# Fitting an antibody to a Nocardia hemerythrin-like protein

How does an antibody grip a surface that mixes charged and greasy side chains? Covering nonpolar groups is usually favorable, but taking water away from a charge has a cost. The target here, a hemerythrin-like domain-containing protein from Nocardia, poses this problem on a mostly helical surface.

Target sequence: MTDRHHRNVVELLVLQHNRMRELLEEMLASVGQERRASFEEFVRWLAVHEATEAELMQGTAPGR

Starting antibody Fv: VH: QVQLVQSGAEVKKPGASVKVSCKASGYTFTEFVIHWVRQAPGQGLEWMGYINPPNGIGKYNEKFKGKATMTSDTSASTAYMELSSLRSDDTAVYYCARRSADSGSAFAYWGQGTTVTVSS VL: DIVMTQSPSTLSASVGDRVTITCKASQSLFFGLAWYQQKPGKAPKLLISDASSLQSGVPSRFSGSGSGTEFTLTISSLQPDDFATYFCQQYLLNPYTFGQGTKLEIK

Predicted structure:
Amino acid sequence: MTDRHHRNVVELLVLQHNRMRELLEEMLASVGQERRASFEEFVRWLAVHEATEAELMQGTAPGR
Amino acid sequence: QVQLVQSGAEVKKPGASVKVSCKASGYTFTEFVIHWVRQAPGQGLEWMGYINPPNGIGKYNEKFKGKATMTSDTSASTAYMELSSLRSDDTAVYYCARRSADSGSAFAYWGQGTTVTVSS
Amino acid sequence: DIVMTQSPSTLSASVGDRVTITCKASQSLFFGLAWYQQKPGKAPKLLISDASSLQSGVPSRFSGSGSGTEFTLTISSLQPDDFATYFCQQYLLNPYTFGQGTKLEIK
Repeated sequence: MTDRHHRNVVELLVLQHNRMRELLEEMLASVGQERRASFEEFVRWLAVHEATEAELMQGTAPGR
Repeated sequence: QVQLVQSGAEVKKPGASVKVSCKASGYTFTEFVIHWVRQAPGQGLEWMGYINPPNGIGKYNEKFKGKATMTSDTSASTAYMELSSLRSDDTAVYYCARRSADSGSAFAYWGQGTTVTVSS
Repeated sequence: DIVMTQSPSTLSASVGDRVTITCKASQSLFFGLAWYQQKPGKAPKLLISDASSLQSGVPSRFSGSGSGTEFTLTISSLQPDDFATYFCQQYLLNPYTFGQGTKLEIK
């Protein structure tokens, strides 16, 4: 159970990383409002990502 | 008022190509990417990719690489999508679309659609 | 590719009914999901972004909920103007993908 929970959380972190990476690419390639909107979405994903990491570091897999 | 106005309907034979235009107004053209989405008759929607006007580089759904070429002309505030080597299953309505600042990556603005019919 | 599966395919309901349409994703989406309405011969109209954020100008009877792999669009009191086909869309992973659609027929 604990190992499967940690694998599930790692998979979630990977999905979040992939989206965040795509948004970084979009920000670097764009200007103006597209860049601002991509940055705002990136910040939202960063907050979700940090919360997911914090739950993992507390020694139990977070409930989802 | 943000508007995306697309070129008119096209009827083509298999093997031909077609270039659909999407003229943008009501905003600074280089500030947003333009996405392309298709819808076959009576079917759902398929995301095809986007063109990024500042650098002229497209990002594609792998399914449409080699079929579609997305470009833009900043001086005309117009995005283009060219479909090559047309087949009957390329028959669809093709939309251009754009996000807004408040829509995340979802498409808040759409063109009216361009019907491309490929028939023998 | 993330597969988006909508249910039901067709839904018949009366004016005033509460209607729920479900969208299931083959992978977790978190908030990376939108809902669109499409009427015959028209472009899609964005209703909900980021799973639950109601778009400007969309009536408050529309709401979105869900996270992970299962999402719902709810119309709290169906109106005649709500006859349409509804699509979900994920934008977490390239290629962005849509559900097959749910046709809502008003009795």

Numbering is sequential along each chain, not by an antibody scheme. All structures and outcomes here are computed predictions, with nothing measured in a lab.

## Heavy-chain P54N

Problem: What happens when asparagine replaces this CDR-H2 proline?

Solution: P54N is predicted to stabilize the complex and gives the new running best. Proline only grazes target A29 and V31, whereas asparagine hydrogen-bonds to the A29 backbone and rests against V31. Nearby, heavy-chain N52 gains a hydrogen bond to target S30.

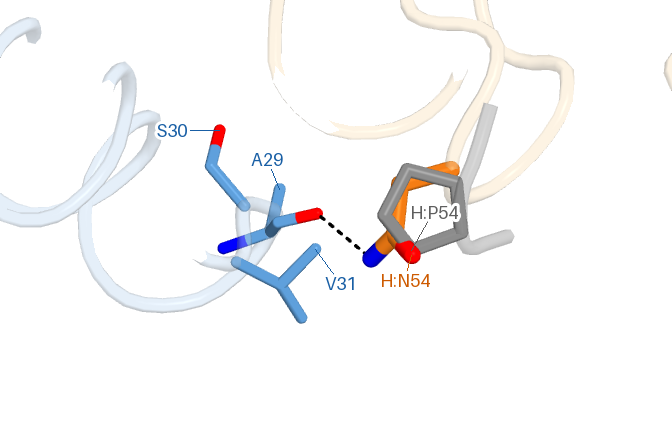
Heavy-chain P54N, with the old side chain gray, the new one orange, and target A29, S30 and V31 blue. Here and below, any dashes link polar atoms that lie close in one sampled model; the description keeps to bonds found in a majority of the models.

## Light-chain F31I

Problem: How does isoleucine compare with this CDR-L1 phenylalanine?

Solution: Predicted binding is much weaker with F31I, so it is dropped. The ring lies against target E41, R44, W45 and V48, while isoleucine reaches only R44. A broad, flat side chain probably covers this patch better.

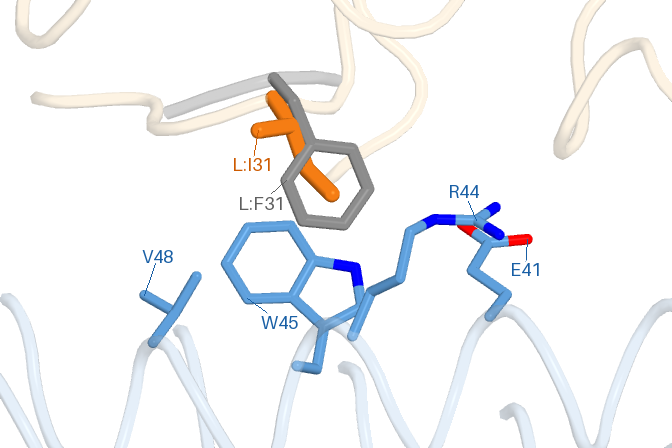
Light-chain F31I beside target E41, R44, W45 and V48.

## Light-chain L29Y

Problem: What does tyrosine do in place of this CDR-L1 leucine?

Solution: L29Y ranks lower and is discarded. Leucine brushes target W45, and tyrosine makes no consistent contact. The effect may be indirect: contacts shift elsewhere, with target R19 gaining light-chain partners but losing its hydrogen bond to heavy-chain S105.

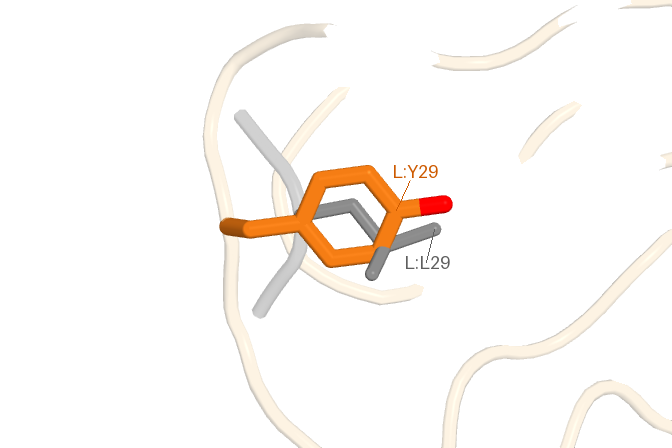
Light-chain L29Y, with the old binder overlaid on the new pose.

## Heavy-chain K59R

Problem: Does it matter which positive residue sits here in CDR-H2?

Solution: K59R ranks about the same, so lysine stays. Lysine forms a salt bridge with target E25, and arginine bridges to E22 as well, without an apparent benefit.

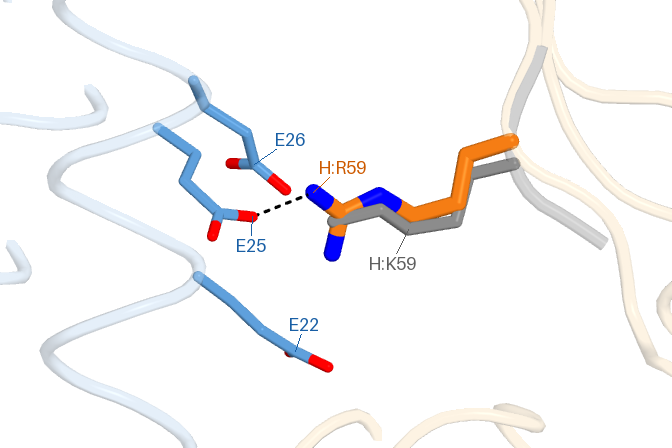
Heavy-chain K59R beside target E22, E25 and E26.

## Heavy-chain S105L

Problem: How does leucine fare in place of this CDR-H3 serine?

Solution: S105L is expected to hurt and is not kept. Serine hydrogen-bonds to target R19 and E41, while leucine merely leans on E41. Those charges probably prefer a hydroxyl to a hydrocarbon neighbor.

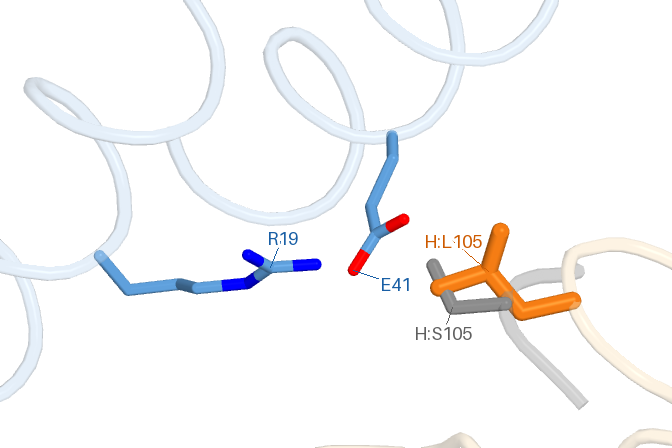
Heavy-chain S105L beside target R19 and E41.

## Light-chain L92F

Problem: What if this CDR-L3 leucine becomes phenylalanine?

Solution: L92F is predicted to destabilize the complex greatly, so leucine stays. It nestles against target L15, R19 and W45. A ring may be too bulky there, but the new binding pose is too uncertain to tell.

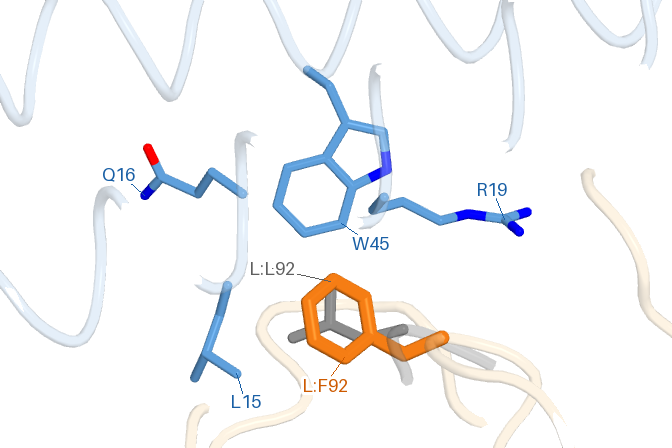
Light-chain L92F beside target L15, Q16, R19 and W45.

## Heavy-chain R99H + light-chain F31M

Problem: What do histidine in CDR-H3 and methionine in CDR-L1 do together?

Solution: R99H + F31M ranks far lower and is dropped. In the running best, the arginine touches target A37 and the phenylalanine covers the patch around target W45. The variant cannot be placed reliably, and neither substitution can be blamed alone.

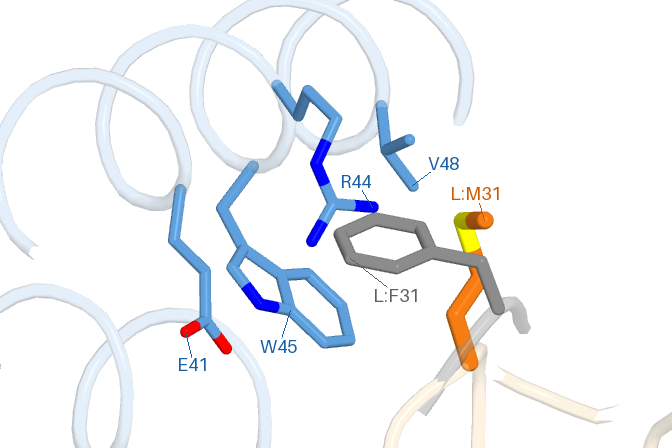
Light-chain F31M beside target E41, R44, W45 and V48.

## Light-chain F31T + L92Y

Problem: How do threonine in CDR-L1 and tyrosine in CDR-L3 fare as a pair?

Solution: The F31T + L92Y design is expected to be a much weaker binder and is set aside. Both original residues touch target W45, so disrupted packing is plausible, though there is no dependable pose to inspect.

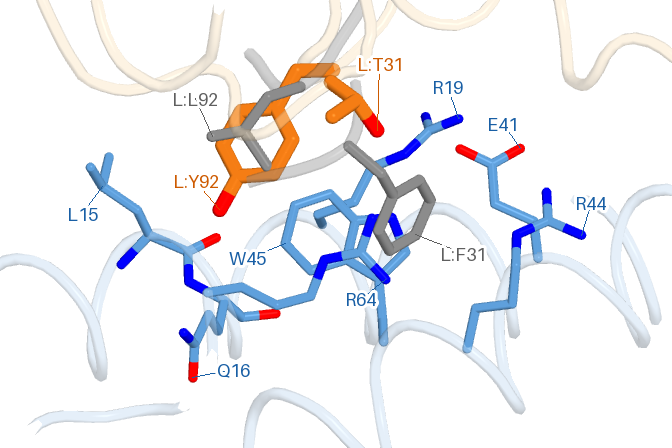
Light-chain F31T + L92Y with target L15, Q16, R19, E41, R44, W45 and R64.

## Heavy-chain V33I + light-chain Y91L

Problem: What follows from isoleucine in CDR-H1 and leucine in CDR-L3?

Solution: V33I + Y91L is expected to help, and both join the running best. Isoleucine keeps valine's contact with target E34, adds a backbone hydrogen bond to it and reaches target E26. Leucine preserves tyrosine's backbone hydrogen bond to target R19. Either substitution, or both, could be responsible.

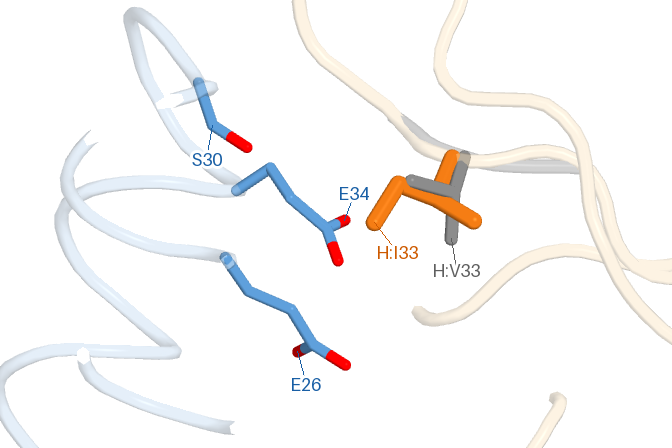
Heavy-chain V33I beside target E26, S30 and E34.

## Light-chain L91T

Problem: What if that new leucine becomes a small, polar threonine?

Solution: L91T leaves predicted binding about unchanged, and leucine is retained. The hydrogen bond to target R19 persists. It uses the antibody's backbone, which may explain the tolerance.

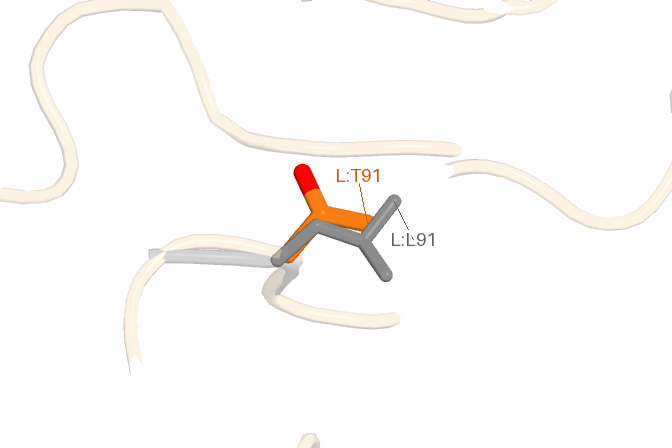
Close-up of light-chain L91T.

## Heavy-chain F32Y + I33R

Problem: How does CDR-H1 respond to an added hydroxyl and a positive charge?

Solution: Predicted binding is weaker with F32Y + I33R, so neither is kept. Tyrosine adds contact with target E34, and arginine forms salt bridges with target E26 and E34. However, heavy-chain E31 loses hydrogen bonds to the target backbone at Q33 and E34, as does heavy-chain N52 to target S30. These losses may outweigh the new pairings.

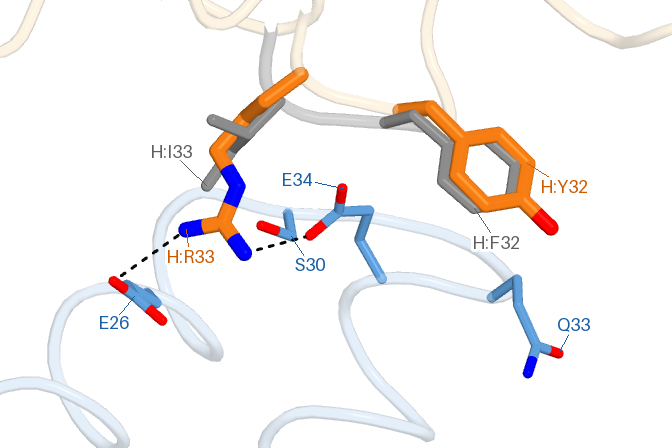
Heavy-chain F32Y + I33R beside target E26, S30, Q33 and E34.

## Light-chain L92I

Problem: Does moving this leucine's branch point matter?

Solution: L92I ranks about level with the running best and is not adopted. Isoleucine keeps the contacts with target R19 and W45 and touches target L15, which light-chain Q27 releases. Similar size and greasiness probably suffice.

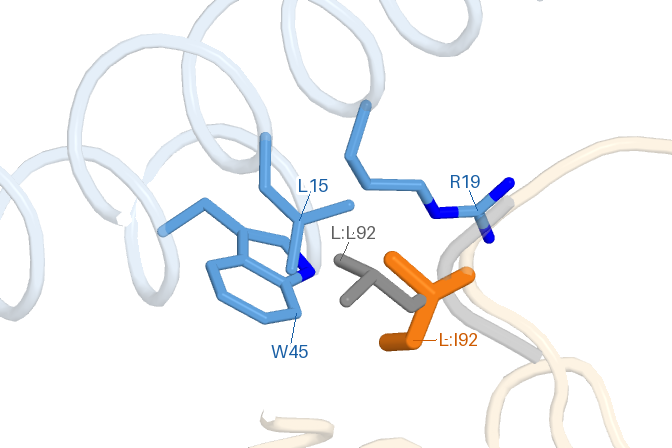
Light-chain L92I beside target L15, R19 and W45.

## Heavy-chain N54M

Problem: How does methionine compare with this CDR-H2 asparagine?

Solution: N54M is predicted to destabilize the complex, so asparagine stays. Methionine still touches target V31 but loses the hydrogen bond to the target A29 backbone. Both proline and methionine trail asparagine, suggesting that a side-chain donor matters.

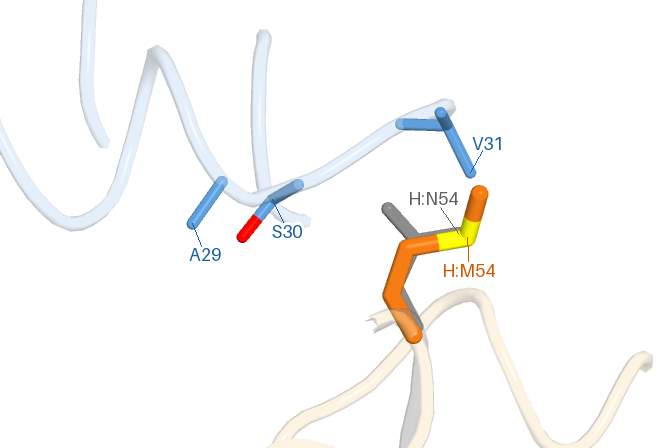
Heavy-chain N54M beside target A29, S30 and V31.

## Heavy-chain I33M + light-chain L91I

Problem: What comes of exchanging these nonpolar residues for others?

Solution: I33M + L91I makes little predicted difference, and the running best stands. Methionine reproduces the contacts with target E26 and E34. The light-chain isoleucine loses the backbone hydrogen bond to target R19, only skimming it and E41, so that bond may be dispensable.

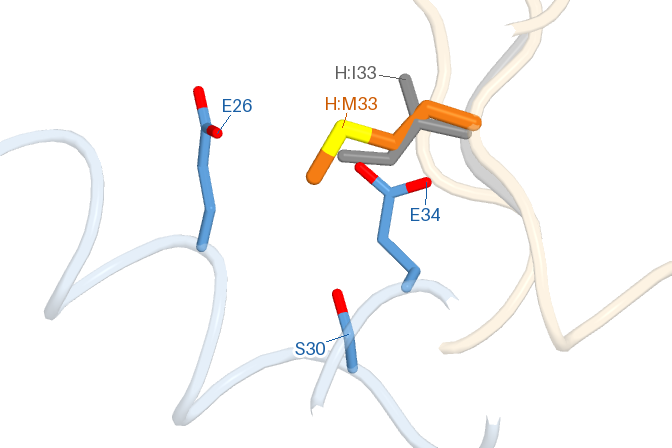
Heavy-chain I33M beside target E26, S30 and E34.

## Heavy-chain Y50R

Problem: What does arginine do in place of this CDR-H2 tyrosine?

Solution: Y50R ranks about the same and is not carried forward. Both residues make only glancing contact with target E26, and the new charge forms no salt bridge.

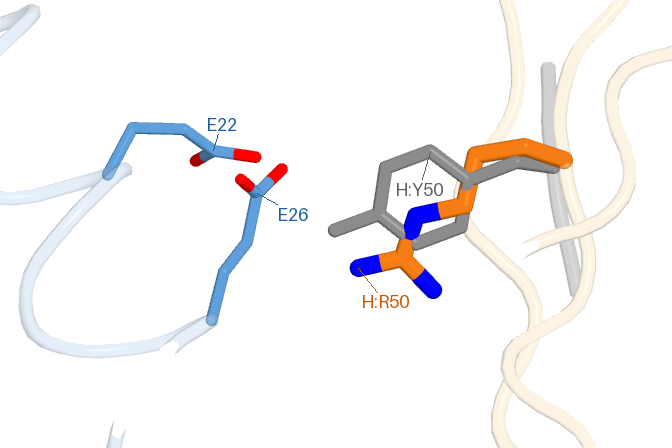
Heavy-chain Y50R beside target E22 and E26.

## Light-chain N94R

Problem: What does arginine do in place of this CDR-L3 asparagine?

Solution: The N94R design is expected to be a stronger binder and becomes the running best. Asparagine hardly reaches target E22. Arginine lies against it, makes a backbone hydrogen bond to it, and forms salt bridges with target E22, E25 and E26. Its length and charge likely suit this acidic cluster. Heavy-chain R99 also gains a salt bridge to target E41.

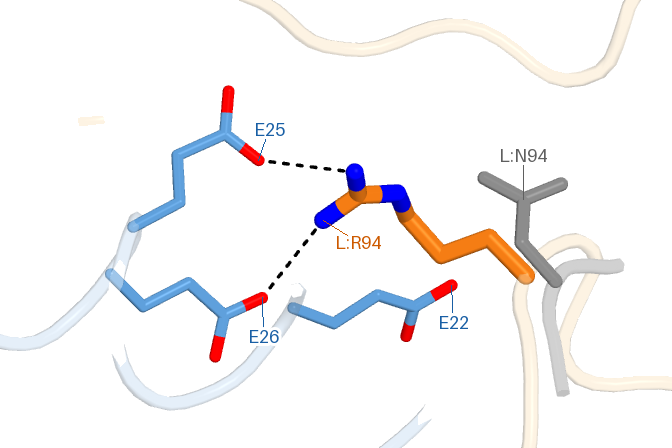
Light-chain N94R beside target E22, E25 and E26.

## What this target wants

The overall best design combines heavy-chain V33I + P54N with light-chain Y91L + N94R. It ranks far higher than the start and has a confidently predicted interface.

Final sequence: VH: QVQLVQSGAEVKKPGASVKVSCKASGYTFTEFIIHWVRQAPGQGLEWMGYINPNNGIGKYNEKFKGKATMTSDTSASTAYMELSSLRSDDTAVYYCARRSADSGSAFAYWGQGTTVTVSS VL: DIVMTQSPSTLSASVGDRVTITCKASQSLFFGLAWYQQKPGKAPKLLISDASSLQSGVPSRFSGSGSGTEFTLTISSLQPDDFATYFCQQLLLRPYTFGQGTKLEIK

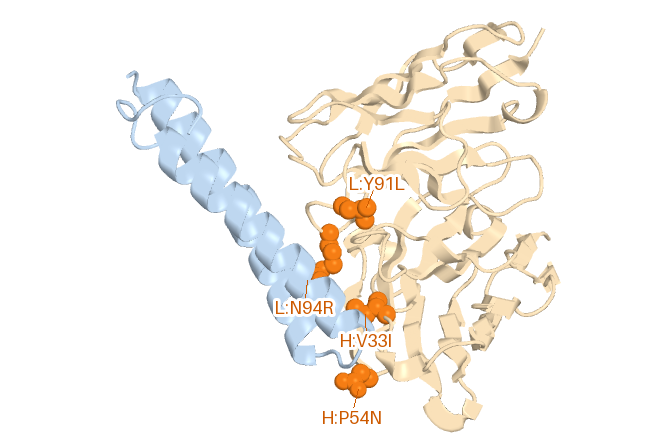
The final complex, with the target pale blue, the binder pale orange and side chains that differ from the start as orange spheres.

Around target W45, the predictions favor nonpolar packing from the light chain: phenylalanine at 31, alongside the unvaried F30, and leucine or isoleucine at 92. For the acidic cluster of target E22, E25 and E26, they favor arginine at light-chain 94, with lysine or arginine at heavy-chain 59.

On the heavy chain, they also favor asparagine at 54 for the target A29 backbone, serine at 105 for target R19 and E41, and isoleucine or methionine at 33. Light-chain 91 is comparatively tolerant.

The predictions argue against removing the ring at light-chain 31, adding one at light-chain 29 or 92, or making heavy-chain 54 or 105 nonpolar. Extra salt bridges do not reliably raise the ranking, particularly when hydrogen bonds to the target backbone are lost in exchange.